Biochemist: How does a binder grip exposed strands where greasy side chains lie among acids and bases? That is the problem at this site on archease from a candidate division NC10 bacterium.

The target sequence is: MTVEISATGDTLPEAFVRIALALFATAVDPDTVEDADVREVRAHGSGAPALLRAWLQECLYVHEVEGFTCRGIEMVVFDAAPGAGGEKMRLHAILAGEEIDPARHRVRPIRNVLTADLVHDPAGPGPVSVRATLDV

The starting minibinder, of 83 residues, is: FKAKGLYRMVKRIVYRYSGEEREKVLKELKEVYEKMEAVKRMIEETGDYVLRDYLVDVFSALTSEMVRKNRPFLPRARAKAAQ

Backbone model:
């Protein structure tokens, strides 16, 4: 089964934060999640679409493999530099939440991140939209 | 570069736990935060892109250091915070 998620932010890092929070919200109700623990995520990519895919795949790894669920994200580093094949981008984020507790959390599994892209035609400064599809 | 947001996030988590070690951790977090703000200013001021790339690595290492300062308390103290 596939589910689409999307987010808009005033900046690209904000959009990345919001869509990742949407990913975690498909699995666990964020109102049941406490700020008890943190996890680090790092990702890199050649250009923003590749970075977005890597970002969401790392978030899924933290959720599925480390058994962690998230209600807040601080995008501490979000940086771009010119590179031979296009922009070389990297991020370092801290996820705030807790280890999944079956007594308090109802988990809807996420099997994979299938697609992740920027919405077409954002050309200048201003709102940025991103979208992804999940296999659930 | 979000040093202040990170500091607030981590500080909030540490305040959920009590104990004599909490004050030591909070002091250490503040020291790391101050270093992160200094490195952020250097990143903003430098015109040398090689040095800038190194400073971004330093900022990222300080991010990990701030997270590591909490690590001894987070898993074990969580049950006490729920009380």
């Amino acid at each position: 089964m596939t589910v689409e998620i999307s987010a808009t932010g005033d900046t690209l890092p904000e959009a990345f934060v919001r869509i990742a929070l949407a990913l975690f919200a498909t699995a666990v109700d964020p109102d049941t999640v406490e700020d008890a623990d943190v996890r680090e995520v790092r990702a890199h990519g050649s250009g923003a679409p590749a970075l977005l895919r890597a970002w969401l795949q790392e978030c899924l790894y933290v959720h599925e493999v480390e058994g962690f669920t998230c209600r807040g994200i601080e995008m501490v580093v979000f940086d771009a530099a010119p590179g031979a094949g296009g922009e070389k981008m990297r991020l370092h984020a801290i996820l705030a939440g807790e280890e999944i507790d079956p007594a308090r959390h109802r988990v809807r599994p996420i099997r994979n991140v299938l697609t992740a892209d920027l919405v077409h035609d954002p050309a200048g400064p201003g709102p940025v939209s991103v979208r992804a599809t999940l296999d659930v | 570069f979000k040093a202040k947001g990170l500091y607030r996030m981590v500080k909030r988590i540490v305040y959920r736990y009590s104990g004599e070690e909490r004050e030591k951790v909070l002091k250490e977090l503040k020291e790391v935060y101050e270093k992160m703000e200094a490195v952020k200013r250097m990143i903003e001021e430098t015109g040398d892109y090689v040095l800038r790339d190194y400073l971004v690595d330093v900022f990222s290492a300080l991010t990990s250091e701030m997270v590591r300062k909490n690590r001894p308390f987070l898993p074990r103290a969580r049950a006490k915070a729920a009380q």

Structural biologist: It has to cover the nonpolar surface while accommodating the charges. Every structure and shift in binding here is a prediction, with nothing measured. Each round is compared with the baseline, the best design so far.

Biochemist: What happens with Asn70 to His, in the binder's third helix?

Structural biologist: That is predicted to diminish binding sharply. Neither side chain holds a steady contact, yet the binder shifts and its Lys2 and Leu6 lose their hold on target Val76. Local contacts don't explain why.

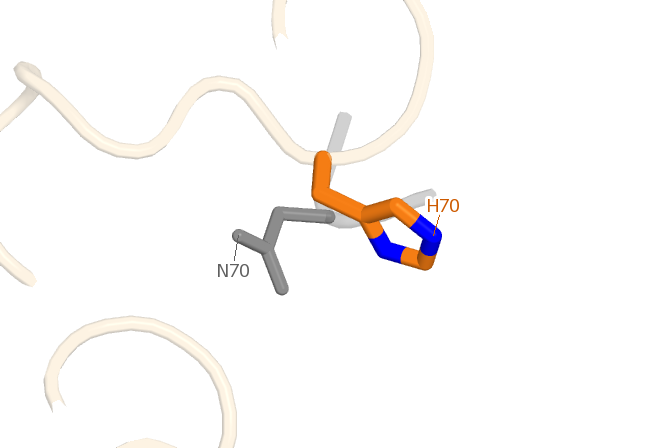
Asn70 to His, with the old binder overlaid on the new pose; close-ups show old side chains gray, new ones orange and any nearby target residues blue. Dashes in these pictures mark polar contacts in a single prediction; some don't hold up in repeat predictions, and the text doesn't count them.

Biochemist: And Thr63 to His, in the same helix?

Structural biologist: We expect a weaker binder. Threonine nestles against target Val76, His92 and Ile94. Histidine loses His92, and the binder moves, gaining hydrogen bonds elsewhere but giving up its Leu6 packing. The ring may be too bulky here.

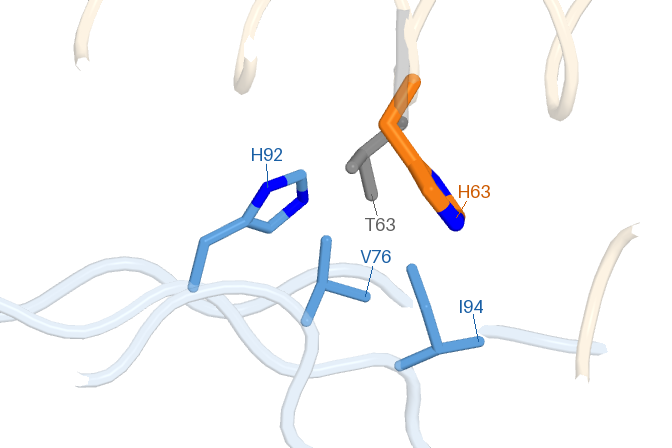
Thr63 to His beside target Val76, His92 and Ile94.

Biochemist: What about its neighbor, Ser64 to Asp?

Structural biologist: This is expected to be a much weaker binder. Serine hydrogen-bonds to both Glu40 and Arg42 on the target. Aspartate forms a salt bridge with Arg42, but repulsion from Glu40 probably outweighs it.

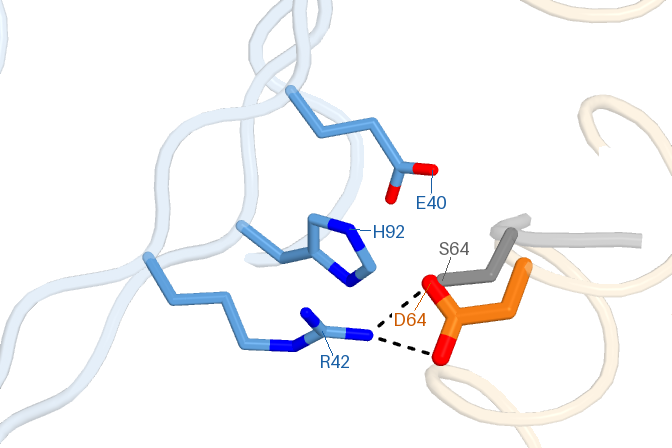
Ser64 to Asp with target Glu40, Arg42 and His92.

Biochemist: How does Leu6 to Glu fare, in the first helix?

Structural biologist: It is predicted to diminish binding greatly. Leucine covers target Val76 and Ile94, whereas the variant has no reliable placement. Burying a charge against those nonpolar side chains would likely be costly.

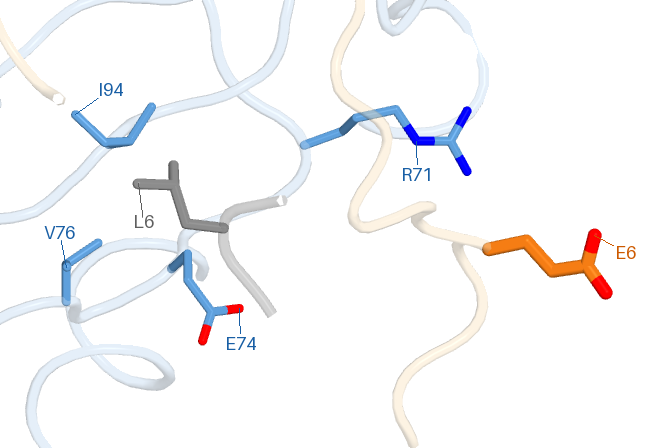
Leu6 to Glu, overlaid on the earlier pose, with target Arg71, Glu74, Val76 and Ile94.

Biochemist: And Phe59 to Ser, in the third helix?

Structural biologist: A far weaker binder is expected. The ring rests on target Val76 and Val77, while serine only grazes Val77. Binder Lys2 also loses its backbone hydrogen bond to Val76. New packing by binder Tyr49 and Val56 apparently cannot replace that nonpolar cover.

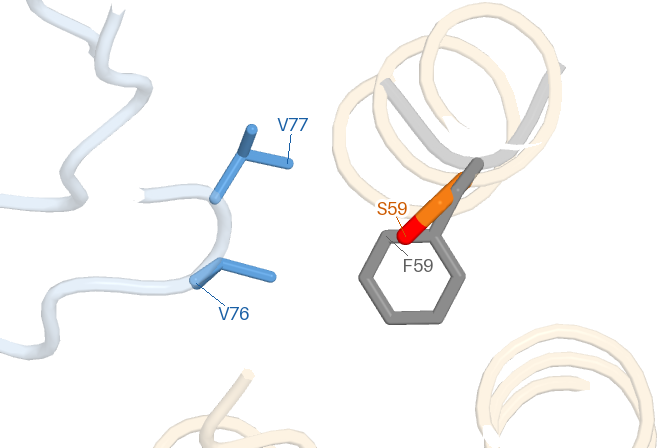
Phe59 to Ser beside target Val76 and Val77.

Biochemist: What if Leu6 to Phe comes with Val67 to Arg?

Structural biologist: Together they are predicted to diminish binding severely. Both original residues touch target Ile94, with Val67 also meeting target Glu40 from the third helix. The variant cannot be placed with confidence. Crowding is plausible, but neither change can be singled out.

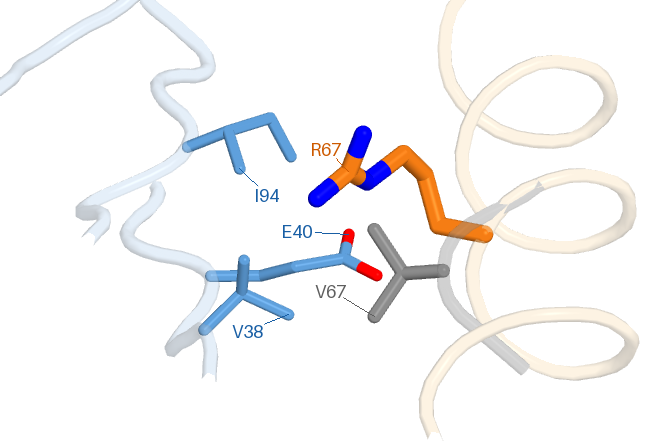
Val67 to Arg with target Val38, Glu40 and Ile94.

Biochemist: How about Met36 to Glu, in the second helix, with Thr63 to Val?

Structural biologist: We expect a much weaker binder, with no dependable bound arrangement. Met36 only brushes target Val76, while Thr63 sits against it. The new charge or the missing hydroxyl could matter, and this round cannot separate them.

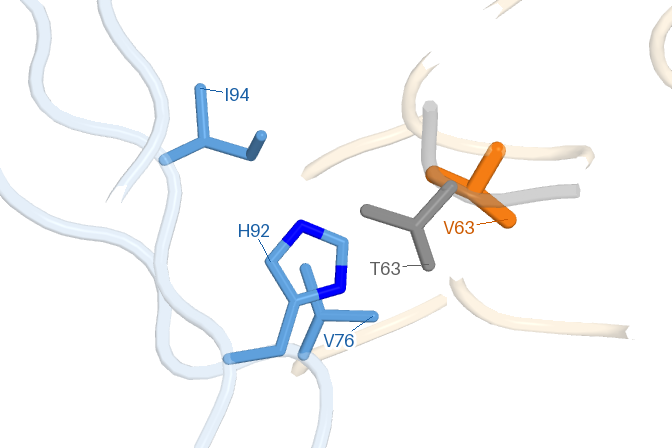
Thr63 to Val with target Val76, His92 and Ile94.

Biochemist: What does Ser64 to Arg do?

Structural biologist: It is predicted to diminish binding greatly. Both of serine's hydrogen bonds disappear, the new positive charge lies near target Arg42, and the binder shifts. With aspartate's result, this suggests that either charge finds a hostile neighbor, while a small hydroxyl suits both.

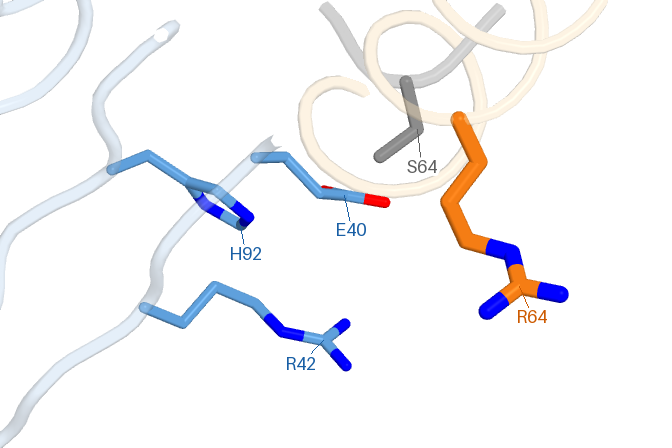
Ser64 to Arg with target Glu40, Arg42 and His92.

Biochemist: And Tyr17 to Gln, in the loop after the first helix?

Structural biologist: That is expected to be a far weaker binder. Tyrosine only skims target Ala36, yet the variant finds no convincing position. So light a contact doesn't explain the loss.

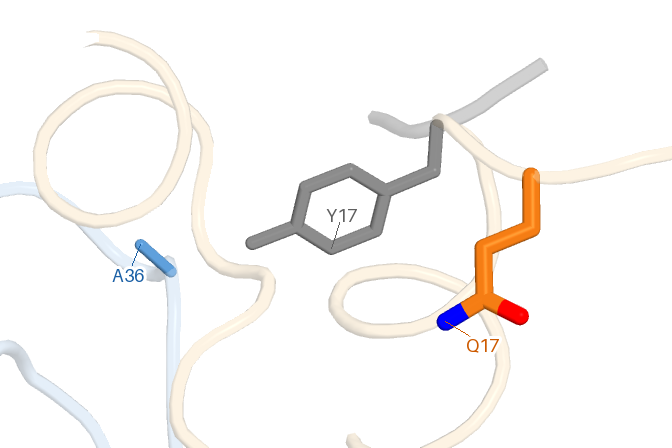
Tyr17 to Gln, overlaid on the earlier pose, with target Ala36.

Biochemist: What about Lys2 to Asp, in the binder's opening loop?

Structural biologist: This is predicted to boost binding, and it becomes the baseline. Lysine's packing against target Glu74 and Met75 goes, but the backbone hydrogen bond to target Val76 survives. Aspartate sits near Glu74, an unfavorable pairing, so the benefit may arise elsewhere: binder Tyr49 now meets target Pro82 and Gly83, and binder Arg52 also reaches Pro82.

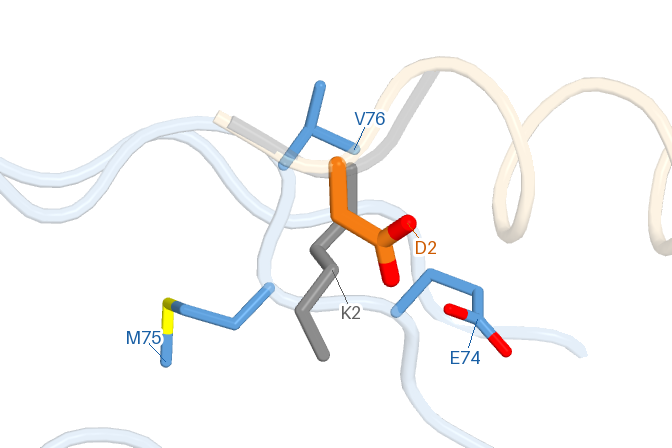
Lys2 to Asp with target Glu74, Met75 and Val76.

Biochemist: How do Gly5 to Lys and Met9 to Val fare in the first helix?

Structural biologist: The pair is expected to give a weaker binder. Lysine leans on target Glu74, which glycine hardly reaches. But methionine spans target Ile73, Glu74, Ile94 and Ala96, and valine keeps only Glu74. Lost reach is a plausible cause, though the changes aren't separated.

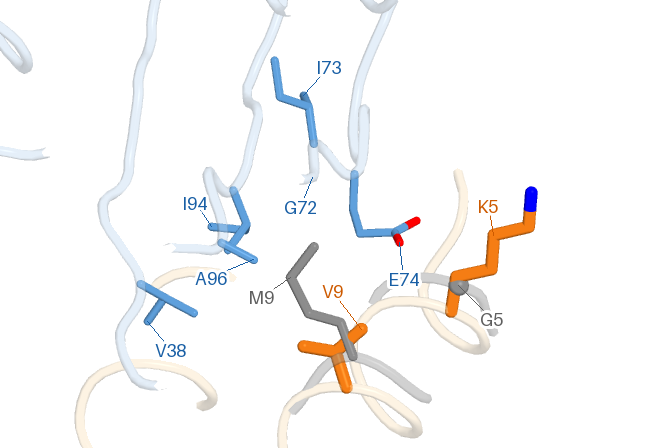
Gly5 to Lys and Met9 to Val with target Ile73, Glu74, Ile94 and Ala96.

Biochemist: And Pro75 to Lys, late in the third helix?

Structural biologist: We expect a stronger binder, so Lys75 joins Asp2 in the baseline. Neither proline nor lysine steadily touches the target, but binder Ile13, Val67 and Arg78 gain packing against target Asp35, Val38 and Asp37, respectively. Binder Asp53 loses a backbone hydrogen bond to target Arg90. Removing proline may let the helix settle better.

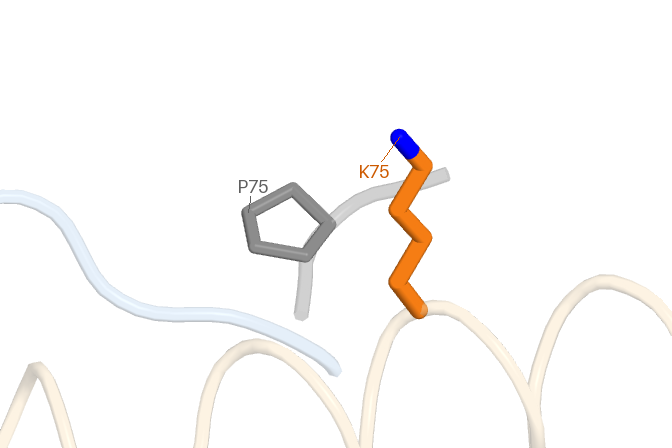
Pro75 to Lys, with the old binder overlaid on the new pose.

Biochemist: What follows from Phe1 to Tyr, at the binder's tip?

Structural biologist: It is predicted to diminish binding sharply. Both rings lie against target Val77 and Asp79, and tyrosine adds a hydrogen bond to Asp79. The contacts don't explain the loss, but an extra hydrogen bond need not help, since its partners must give up water.

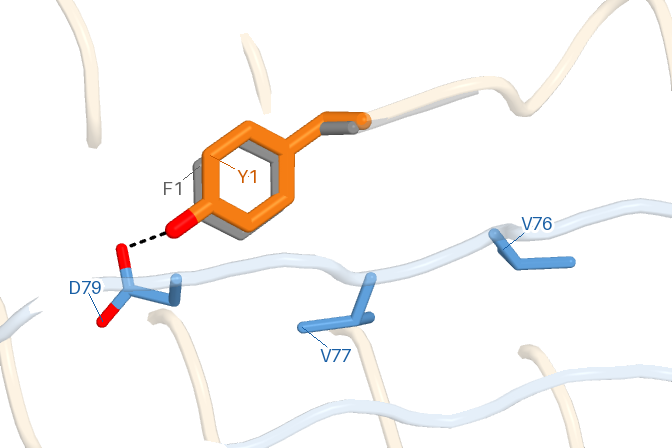
Phe1 to Tyr with target Val76, Val77 and Asp79.

Biochemist: And Arg16 to Lys, in the first helix?

Structural biologist: Predicted binding is essentially unchanged, and the baseline keeps arginine. Arginine rests against target Glu34 and Ala36 and forms a salt bridge with Glu34. Lysine pairs with target Asp35 instead, apparently a fair trade along this acidic loop.

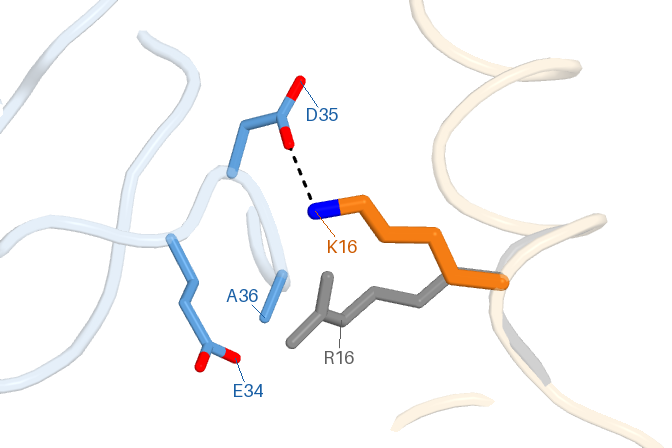
Arg16 to Lys with target Glu34, Asp35 and Ala36.

Biochemist: What about Leu6 to Ile together with Thr63 to Tyr?

Structural biologist: A much weaker binder is expected. Isoleucine loses leucine's grip on target Val76 and Ile94, while tyrosine touches both but misses target His92. Binder Met9 also loses most of its packing. The pair seems to disrupt the nonpolar cluster, despite new hydrogen bonds elsewhere.

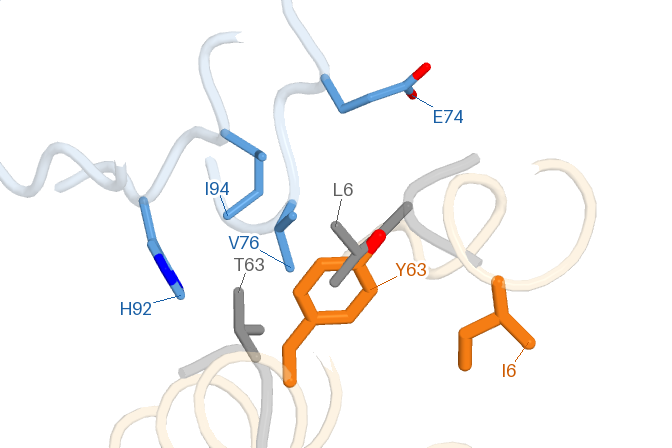
Leu6 to Ile and Thr63 to Tyr with target Glu74, Val76, His92 and Ile94.

Biochemist: How does Arg71 to Asp fare, in the binder's third helix?

Structural biologist: It is predicted to diminish binding. Arginine sits near the like charge of target Arg39, and aspartate makes no lasting contact. However, binder Ile13 and Tyr17 lose target Ala36, and binder Tyr49 loses target Pro82, which may outweigh any relief from repulsion.

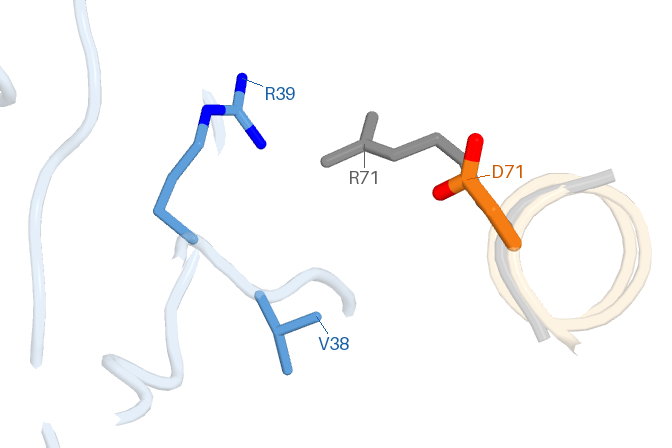
Arg71 to Asp with target Val38 and Arg39.

Biochemist: And Arg12 to Pro, in the first helix?

Structural biologist: That is expected to be a weaker binder. The salt bridge to target Asp35 vanishes, as does the one between binder Arg16 and target Glu34, although contacts form elsewhere. Proline offers no steady contact and may distort the helix.

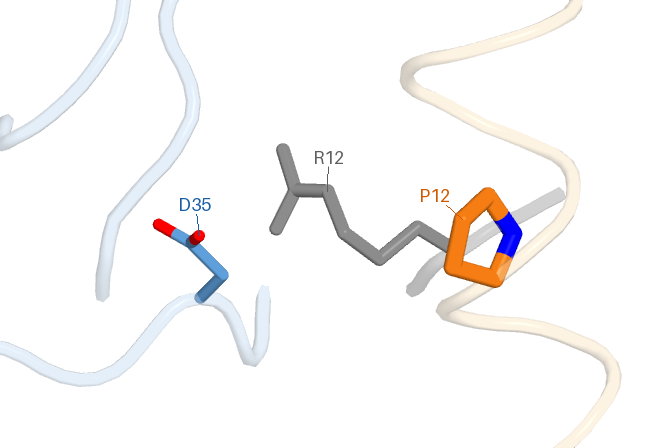
Arg12 to Pro with target Asp35.

Biochemist: What about Lys4 to Arg, in the first helix, with Asn70 to His?

Structural biologist: Together they are predicted to boost binding, and both enter the baseline. Before and after, position 4 has no steady contact and position 70 only grazes target Val38. Binder Val67 loses target Ile94, so the contacts don't explain the gain. His70 alone is unfavorable in the first round, but that baseline differs, so we cannot simply credit Arg4.

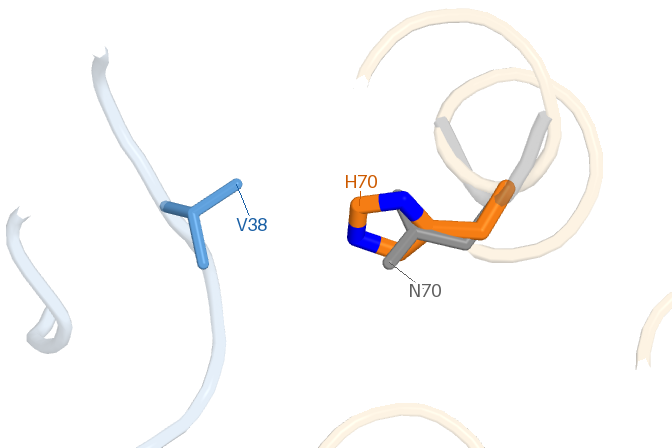
Asn70 to His beside target Val38.

Biochemist: Which design comes out best overall?

Structural biologist: The one carrying Lys2 to Asp, Lys4 to Arg, Asn70 to His and Pro75 to Lys. It is expected to be a much stronger binder than the starting design, and its interface is modelled with confidence.

Its sequence is: FDARGLYRMVKRIVYRYSGEEREKVLKELKEVYEKMEAVKRMIEETGDYVLRDYLVDVFSALTSEMVRKHRPFLKRARAKAAQ

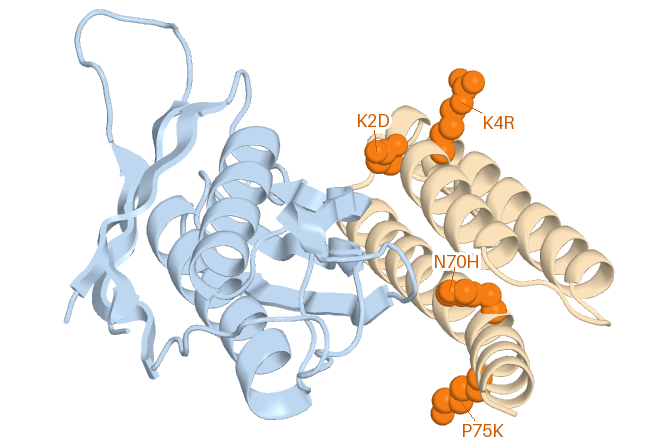
The final complex, with the target pale blue, the binder pale orange and side chains that differ from the start as orange spheres.

Biochemist: So what does this target want from a binder?

Structural biologist: The predictions favor closely fitted nonpolar cover over target Val76, Val77 and Ile94. The binder supplies it with phenylalanines at 1 and 59, leucine at 6, a long methionine at 9 and a compact threonine at 63, alongside a backbone hydrogen bond from position 2.

Around that patch, they favor matched polar groups: a small, neutral Ser64 between target Glu40 and Arg42, positive side chains at binder positions 12 and 16 for the acidic loop, binder Arg52 against target Asp79, and binder Asp53 and Asp57 against target Arg90. Residues with little direct contact matter too, so they favor keeping binder Tyr17 and avoiding helical prolines at 12 and 75. They also argue against charge at 6 or 64, a ring at 63, a hydroxyl on the ring at 1, and shrinking the side chains that cover the nonpolar patch.